Side-chain substitutions in an antibody Fv directed at CEACAM7

This site on the Ig-like V-type domain of human CEACAM7 mixes aliphatic and aromatic side chains with charged loops and exposed backbone. A binder must cover the nonpolar patches while supplying partners for the polar groups it takes away from water. All structures and binding effects described here are inferred by computation, not measured.

Target sequence: TNIDVVPFNVAEGKEVLLVVHNESQNLYGYNWYKGERVHANYRIIGYVKNISQENAPGPAHNGRETIYPNGTLLIQNVTHNDAGIYTLHVIKENLVNEEVTRQFYVF

Starting Fv: VH: QVQLVQSGAEVKKPGASVKVSCKASGYTIIHDTINWVRQATGQGLEWMGWMLAYSGKTGYAQKFQGRVTMTRNTSISTAYMELSSLRSEDTAVYYCARNLLFGIFGGGPDEEVWGQGTTVTVSS VL: QSVLTQPPSVSAAPGQKVTISCSGSSSIVGLRGVYWYQQLPGTAPKLLIYSVNKRPSGIPDRFSGSKSGTSATLGITGLQTGDEADYYCGTIENIKTGSVVFGGGTKLTVL

Computed backbone of the complex, before any changes:
Amino acid sequence: TNIDVVPFNVAEGKEVLLVVHNESQNLYGYNWYKGERVHANYRIIGYVKNISQENAPGPAHNGRETIYPNGTLLIQNVTHNDAGIYTLHVIKENLVNEEVTRQFYVF
Amino acid sequence: QVQLVQSGAEVKKPGASVKVSCKASGYTIIHDTINWVRQATGQGLEWMGWMLAYSGKTGYAQKFQGRVTMTRNTSISTAYMELSSLRSEDTAVYYCARNLLFGIFGGGPDEEVWGQGTTVTVSS
Amino acid sequence: QSVLTQPPSVSAAPGQKVTISCSGSSSIVGLRGVYWYQQLPGTAPKLLIYSVNKRPSGIPDRFSGSKSGTSATLGITGLQTGDEADYYCGTIENIKTGSVVFGGGTKLTVL
Repeated sequence: TNIDVVPFNVAEGKEVLLVVHNESQNLYGYNWYKGERVHANYRIIGYVKNISQENAPGPAHNGRETIYPNGTLLIQNVTHNDAGIYTLHVIKENLVNEEVTRQFYVF
Repeated sequence: QVQLVQSGAEVKKPGASVKVSCKASGYTIIHDTINWVRQATGQGLEWMGWMLAYSGKTGYAQKFQGRVTMTRNTSISTAYMELSSLRSEDTAVYYCARNLLFGIFGGGPDEEVWGQGTTVTVSS
Repeated sequence: QSVLTQPPSVSAAPGQKVTISCSGSSSIVGLRGVYWYQQLPGTAPKLLIYSVNKRPSGIPDRFSGSKSGTSATLGITGLQTGDEADYYCGTIENIKTGSVVFGGGTKLTVL
């Protein structure tokens, strides 16, 4: 799984896309986390793909985040606190999960 | 840290219904998947279904389809499992589990938390 | 009956090693990750191993998991009397419905 960050340097108040590529048809879904660590308290939002096809907001969700069915994350009205590392957790059919990290900066 | 506290033991007659509660302390369950698993005395674990607390959507094991209803009240962080048309074979300990196998949402191992269990006895 | 097959019991002396198998079909065990649970007497199950071979925080490394073909294995080294418990494997039975299945369980006796 590959992720493109658009843009890598985000002006405060603007938006950023974390665009997910390399989709499998047979997966449970996606979860996005703030930081490098996969931890429930830092889950922003997930997408349940196979069983319900719906969004699953987490404790770190604050209403500015949208997840798409392919796992892509949109963050609107970016603040300086949004800068940093984000971890995508791809839940595959084999239940051997894939973790991919990316980061962006805010000016 | 999330703890799941379940309602107390129940004794029921055949044909009745039982509703078991599962309350998360210190946290809301709206962000979780709640599973229900039962275990008859001396026997193994039997998965009953999942509930996605955000939407209330459920998926039930085929064996329980039509007899089980899983619901929640997010304002008090409580999930419920109701099993109707009880039979003696339904005598078991019923567990709720937060994010069982976490494969549905793909969280980490710290997301899986079990309640203490609720004994339901069905006898005439 | 269980889609996942475990031996009903295993035993070994303190300090020794034991393995517990969990066998299923190629579409279940062969394809899926396997989770292991420890259930001490009178308690709820506890996640011991996830995704075949990974340990949650706080689980000592004498507990290990592996998978080969259609069989997953829980390994326990340095057996302690406190390890005496029932052990269950589990996995997703049907990814489209999210159905979960557990093995029948293995009683470990530490002699």

Numbering is sequential along each chain. Binder residues carry the prefix VH or VL, and unprefixed residues belong to the target. Each mutant is made from, and compared with, the working design, the best so far.

1. VH E111M + VL I95L. VH Glu111, in CDR-H3, hydrogen-bonds to Tyr33 and rests against Ala40, while VL Ile95, in CDR-L3, contacts Tyr28 and Glu93. Predicted binding is reduced. The complex cannot be modelled reliably, so loss of the carboxylate's hydrogen bond is only a possible cause.

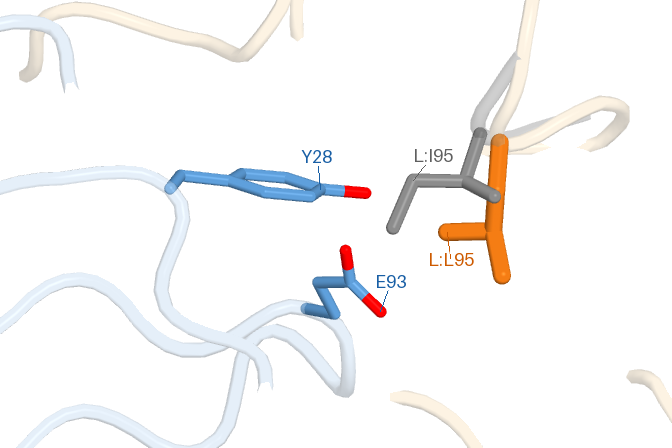
VL I95L near Tyr28 and Glu93, with the earlier binder overlaid on the new pose (old side chain gray, new orange, target blue). Each close-up shows one of several predicted models, with close polar atoms joined by dashes; a bond that most other predictions lack is treated as absent in the text.

2. VH L52K + VH G103V + VL R32H + VL T97V. VH Leu52 contacts Glu54, VL Arg32 forms a salt bridge with Glu93, and VH Gly103 and VL Thr97 graze Tyr28 and Ile51, respectively. Predicted binding is essentially unchanged, and the working design stands. In a shifted pose, VH Val103 meets Tyr28, Ile91 and Leu95, and VL His32 hydrogen-bonds to Tyr28, perhaps offsetting the lost salt bridge.

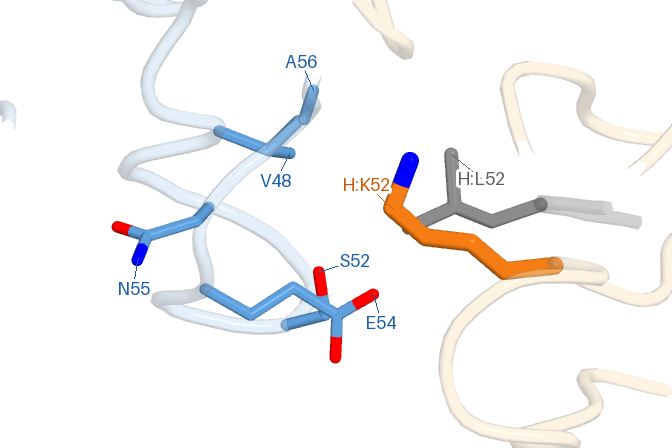
VH L52K with Val48, Ser52, Glu54, Asn55 and Ala56.

3. VH I104L + VL L31S + VL I92V. VH Ile104 lies against Val48 and Ile51, VL Leu31 against Glu93, and VL Ile92 against Leu95. The mutant leaves predicted binding unchanged and is set aside. VH Leu104 trades Val48 for Tyr28, which VL Val92 also reaches. This packing may balance the loss of Glu93 contacts, including the salt bridge.

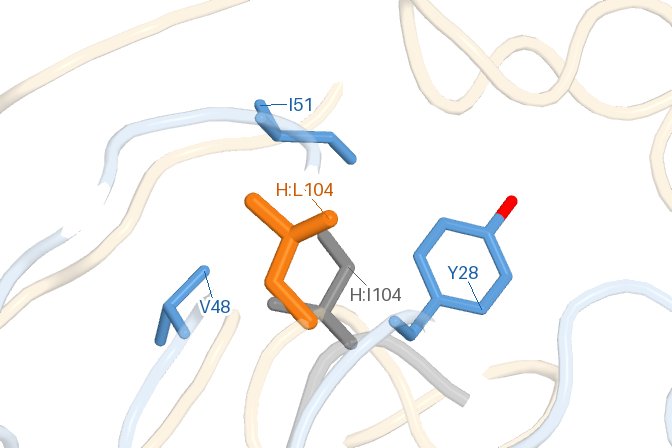
VH I104L with Tyr28, Val48 and Ile51.

4. VH R98F + VH E111L. Two CDR-H3 charges are removed: VH Arg98, which skims Ala40, and VH Glu111, the partner of Tyr33. Predicted binding is reduced. The pose moves, and neither new side chain keeps a steady contact, suggesting that this region suits a polar group better than hydrocarbon.

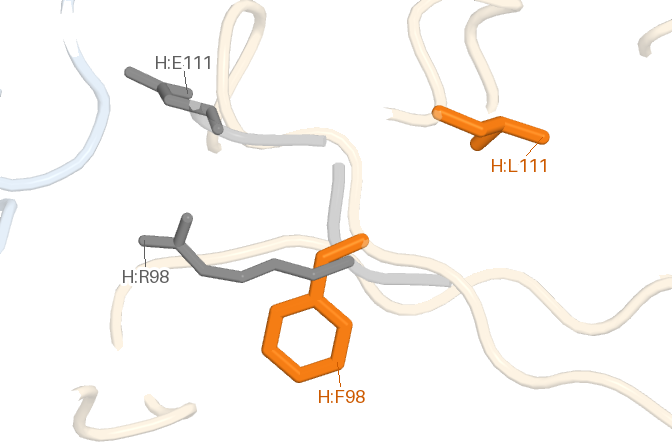
VH R98F + VH E111L, with the earlier binder overlaid on the new pose.

5. VH H31Y + VL L31S. VH His31, in CDR-H1, hydrogen-bonds to the Pro57 backbone and covers Gly58 and Pro59; VL Leu31 touches Glu93. Predicted binding is unchanged, and neither substitution is kept. VH Tyr31 loses that bond but covers all three residues and preserves a main-chain bond to Arg43, so either ring seems acceptable.

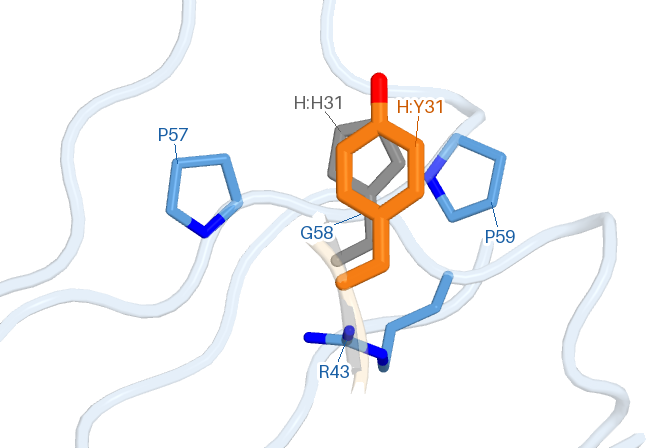
VH H31Y with Arg43, Pro57, Gly58 and Pro59.

6. VH F102P + VH I104L + VH E111D. In CDR-H3, VH Phe102 has no stable contact, VH Ile104 meets Val48 and Ile51, and VH Glu111 engages Tyr33 and Ala40. Predicted binding is greatly improved, and this becomes the working design. VH Asp111 sits against His39 and Ala40 and hydrogen-bonds to the Ala40 backbone, while Tyr33 now pairs with the VH Gly107 backbone. VH Leu104 retains Ile51. The shorter acid may fit better, and proline, though not in steady contact, may stiffen the loop; their contributions are not separated.

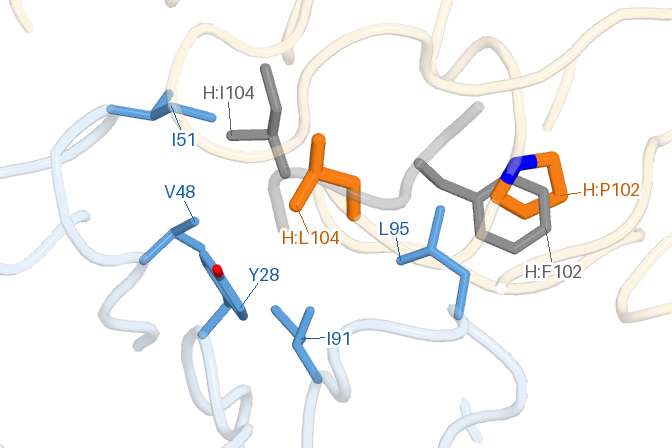
VH F102P + VH I104L with Tyr28, Val48, Ile51, Ile91 and Leu95.

7. VH G107Y + VH G108S + VH D111E + VL R32G. VH Gly107 bonds to Tyr33, VH Gly108 brushes Val38 and Ala40, and VH Asp111 holds His39 and Ala40. VL Arg32 bonds to the Glu93 backbone and contacts Asn94 and Leu95. A large reduction in predicted binding follows. The hydrogen bonds from these positions to Tyr33, Ala40 and Glu93 all disappear, a likely cause, and the added tyrosine makes only glancing contact.

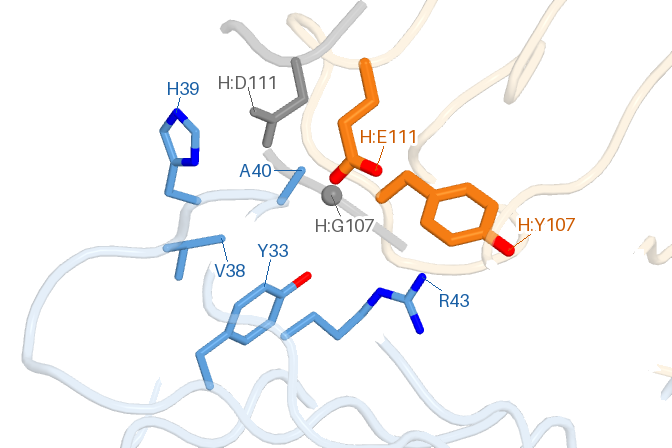
VH G107Y + VH D111E with Tyr33, Val38, His39, Ala40 and Arg43.

8. VH H31S + VH Y54I + VH S55Y + VL V52Y. The rings of VH His31 and VH Tyr54 cover the stretch from Pro57 to Pro59; VH Ser55 and VL Val52 lightly touch Glu54 and Val96, respectively. Predicted binding is sharply reduced. No dependable pose emerges to explain this, although removing both rings or adding bulk elsewhere could contribute.

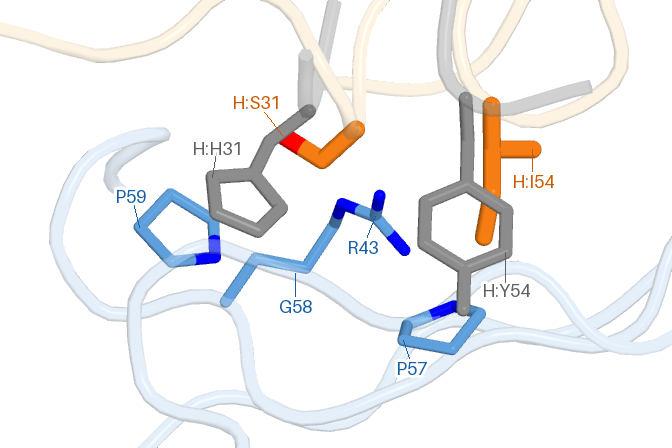
VH H31S + VH Y54I with Arg43, Pro57, Gly58 and Pro59.

9. VL R32S + VL S51H + VL K96L. VL Arg32 engages Glu93 through Leu95, VL Ser51 grazes Leu95 and Val96, and VL Lys96 skims Tyr28, Asn50 and Ile51. The result is greatly reduced predicted binding. VL His51 gains hydrogen bonds to Asn97 and the Leu95 backbone, but VL Ser32 lacks the Glu93 bond, and VH Trp50 and VH Leu104 leave Ile51. These losses apparently outweigh the gains.

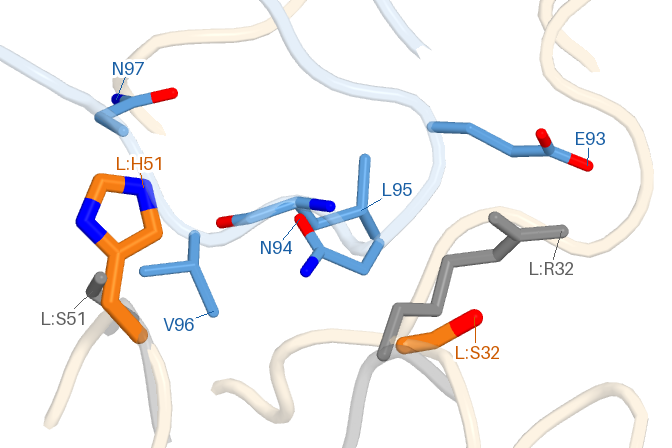
VL R32S + VL S51H with the segment from Glu93 to Asn97.

10. VH L52F + VH G107M + VL L31S + VL R32I. VH Leu52 touches Ser52, VH Gly107 bonds to Tyr33, and the two CDR-L1 residues line Glu93 through Leu95. Predicted binding is reduced. The pose shifts, with VH Phe52 reaching Val48, Glu54 and Ala56, and VH Met107 reaching Ala40 and Arg43. The added packing probably fails to repay the hydrogen bonds lost at Tyr33, Ala40 and Glu93.

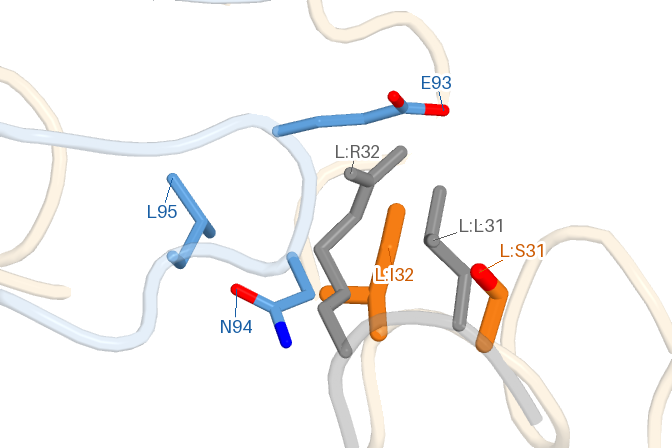
VL L31S + VL R32I with Glu93, Asn94 and Leu95.

11. VH L52I + VL L31S. VH Leu52, in CDR-H2, contacts Ser52, and VL Leu31 contacts Glu93 and Asn94. With predicted binding unchanged, the working design stays. VH Ile52 adds Ile51 and VH Asp110 pairs with Arg37, while VL Ser31 scarcely reaches Asn94. Gains and losses appear to cancel.

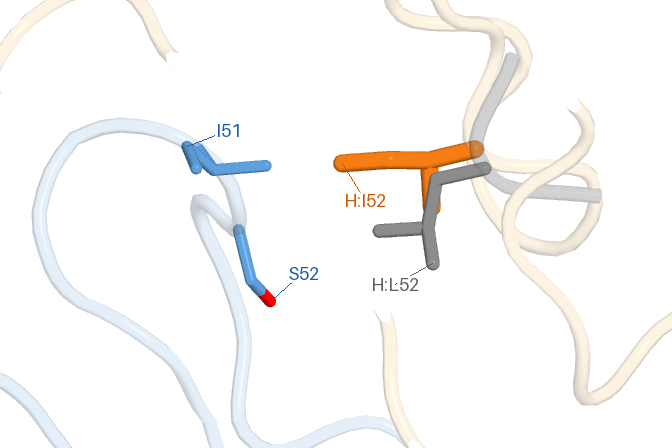
VH L52I with Ile51 and Ser52.

12. VH L101I + VL L31S + VL G33A + VL I92V. VH Leu101 and VL Gly33 lack steady contacts, VL Leu31 touches Glu93 and Asn94, and VL Ile92 touches Leu95. Predicted binding is improved, and all four substitutions carry forward. VL Ala33 forms a backbone-to-backbone hydrogen bond with Asn94 and joins VL Val92 against Leu95; VH Asp110 gains a salt bridge to Arg37. Alanine may steady CDR-L1 while adding a methyl contact, though no mutant isolates it.

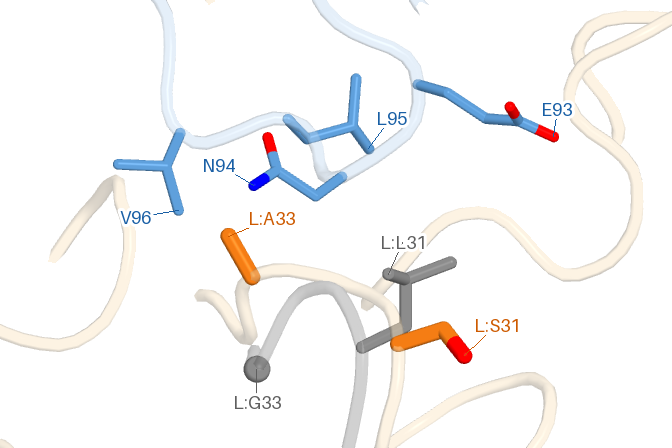
VL L31S + VL G33A with Glu93, Asn94, Leu95 and Val96.

13. VH L104M + VL K96M. VH Leu104 rests on Ile51, and VL Lys96 just reaches Tyr28, Asn50 and Ile51. Predicted binding is unchanged, so neither is adopted. VH Met104 adds Tyr28 and VL Met96 contacts Asn50, but the Arg37 salt bridge is lost. The Ile51 patch seems to accept several nonpolar side chains of similar size.

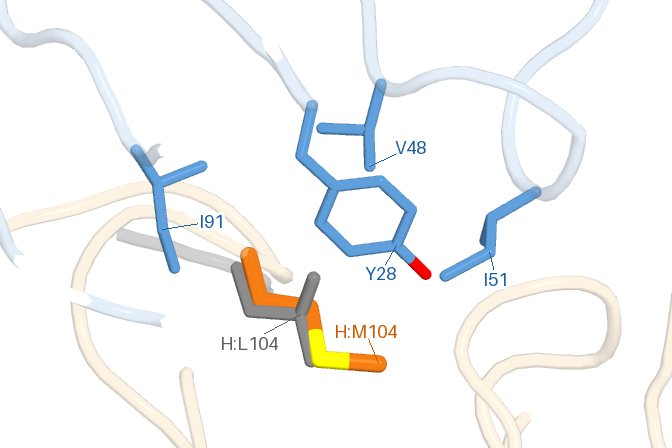
VH L104M with Tyr28, Val48, Ile51 and Ile91.

14. VH D111E + VL S31L + VL A33G + VL V92I. These restore starting residues where VH Asp111 holds His39 and Ala40 and the three VL residues adjoin Asn94 and Leu95. Predicted binding is greatly reduced. VL Gly33 loses both the Asn94 bond and the Leu95 contact, a plausible cause, although VL Leu31 regains its packing. VH Glu111 keeps the contacts of aspartate, so they do not explain any cost of its extra length.

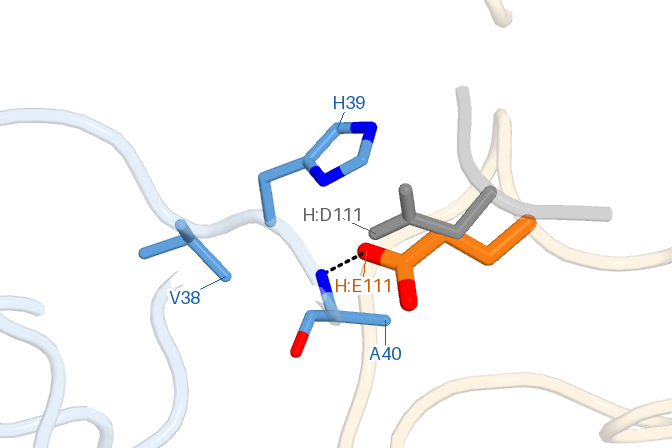
VH D111E with Val38, His39 and Ala40.

15. VH A53V + VL I28N. Neither VH Ala53, in CDR-H2, nor VL Ile28, in CDR-L1, contacts the target steadily. Predicted binding is slightly improved, and both substitutions are kept. The new residues also lack steady contacts, but VH Arg98 gains a hydrogen bond to Asn41 and VH Asp111 gains one to His39. Any effect is presumably indirect.

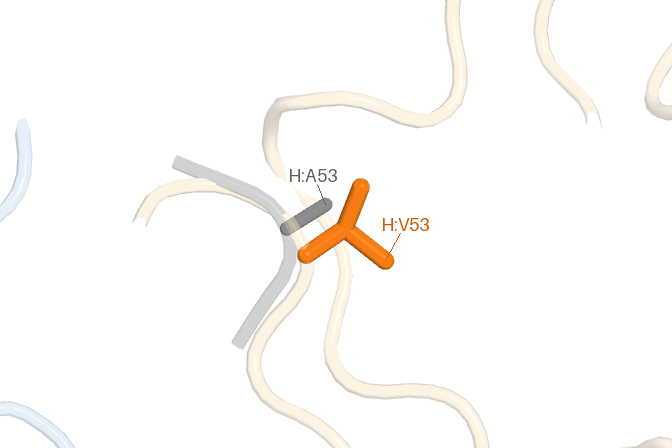
VH A53V, with no target residue near enough to draw.

Mutant 15 is the best design overall, with predicted binding greatly improved over the start and a confidently modelled interface. It carries VH A53V + L101I + F102P + I104L + E111D and VL I28N + L31S + G33A + I92V.

Final Fv: VH: QVQLVQSGAEVKKPGASVKVSCKASGYTIIHDTINWVRQATGQGLEWMGWMLVYSGKTGYAQKFQGRVTMTRNTSISTAYMELSSLRSEDTAVYYCARNLIPGLFGGGPDDEVWGQGTTVTVSS VL: QSVLTQPPSVSAAPGQKVTISCSGSSSNVGSRAVYWYQQLPGTAPKLLIYSVNKRPSGIPDRFSGSKSGTSATLGITGLQTGDEADYYCGTVENIKTGSVVFGGGTKLTVL

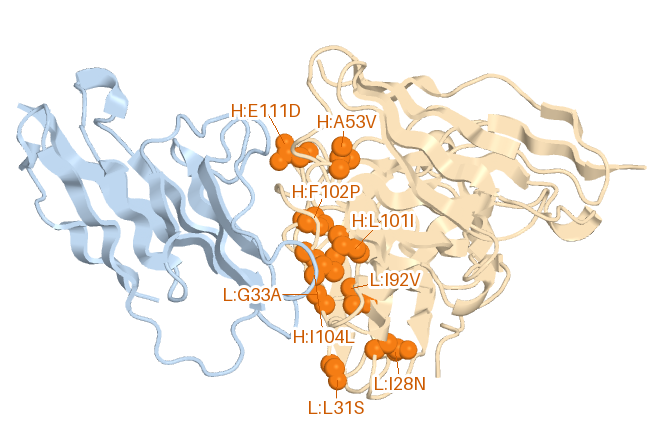
The final complex, with the target pale blue, the binder pale orange and side chains that differ from the start as orange spheres.

The predictions favor a binder that surrounds modest hydrophobic contacts with hydrogen bonds, many involving backbone. In CDR-H3, they favor a short acid at VH 111 for His39 and Ala40, an acid at VH 110 for Arg37, and glycine at VH 107 for Tyr33, alongside proline at VH 102. Ile51 takes nonpolar cover from VH Trp50, VH Phe105 and a medium-sized side chain at VH 104, while Pro57 through Pro59 suit rings at VH 31 and VH 54. Along Glu93 to Leu95, the favored set is VL Arg32 and VL Ala33, with aliphatic residues at VL 92 and VL 95.

Although the evidence comes from combined substitutions, the predictions disfavor hydrophobic residues at VH 111, bulk at VH 107, removal of both rings near Pro57, and small or purely aliphatic residues at VL 32. Extra packing is not expected to help when it costs the hydrogen bonds to Tyr33, Ala40 and Glu93.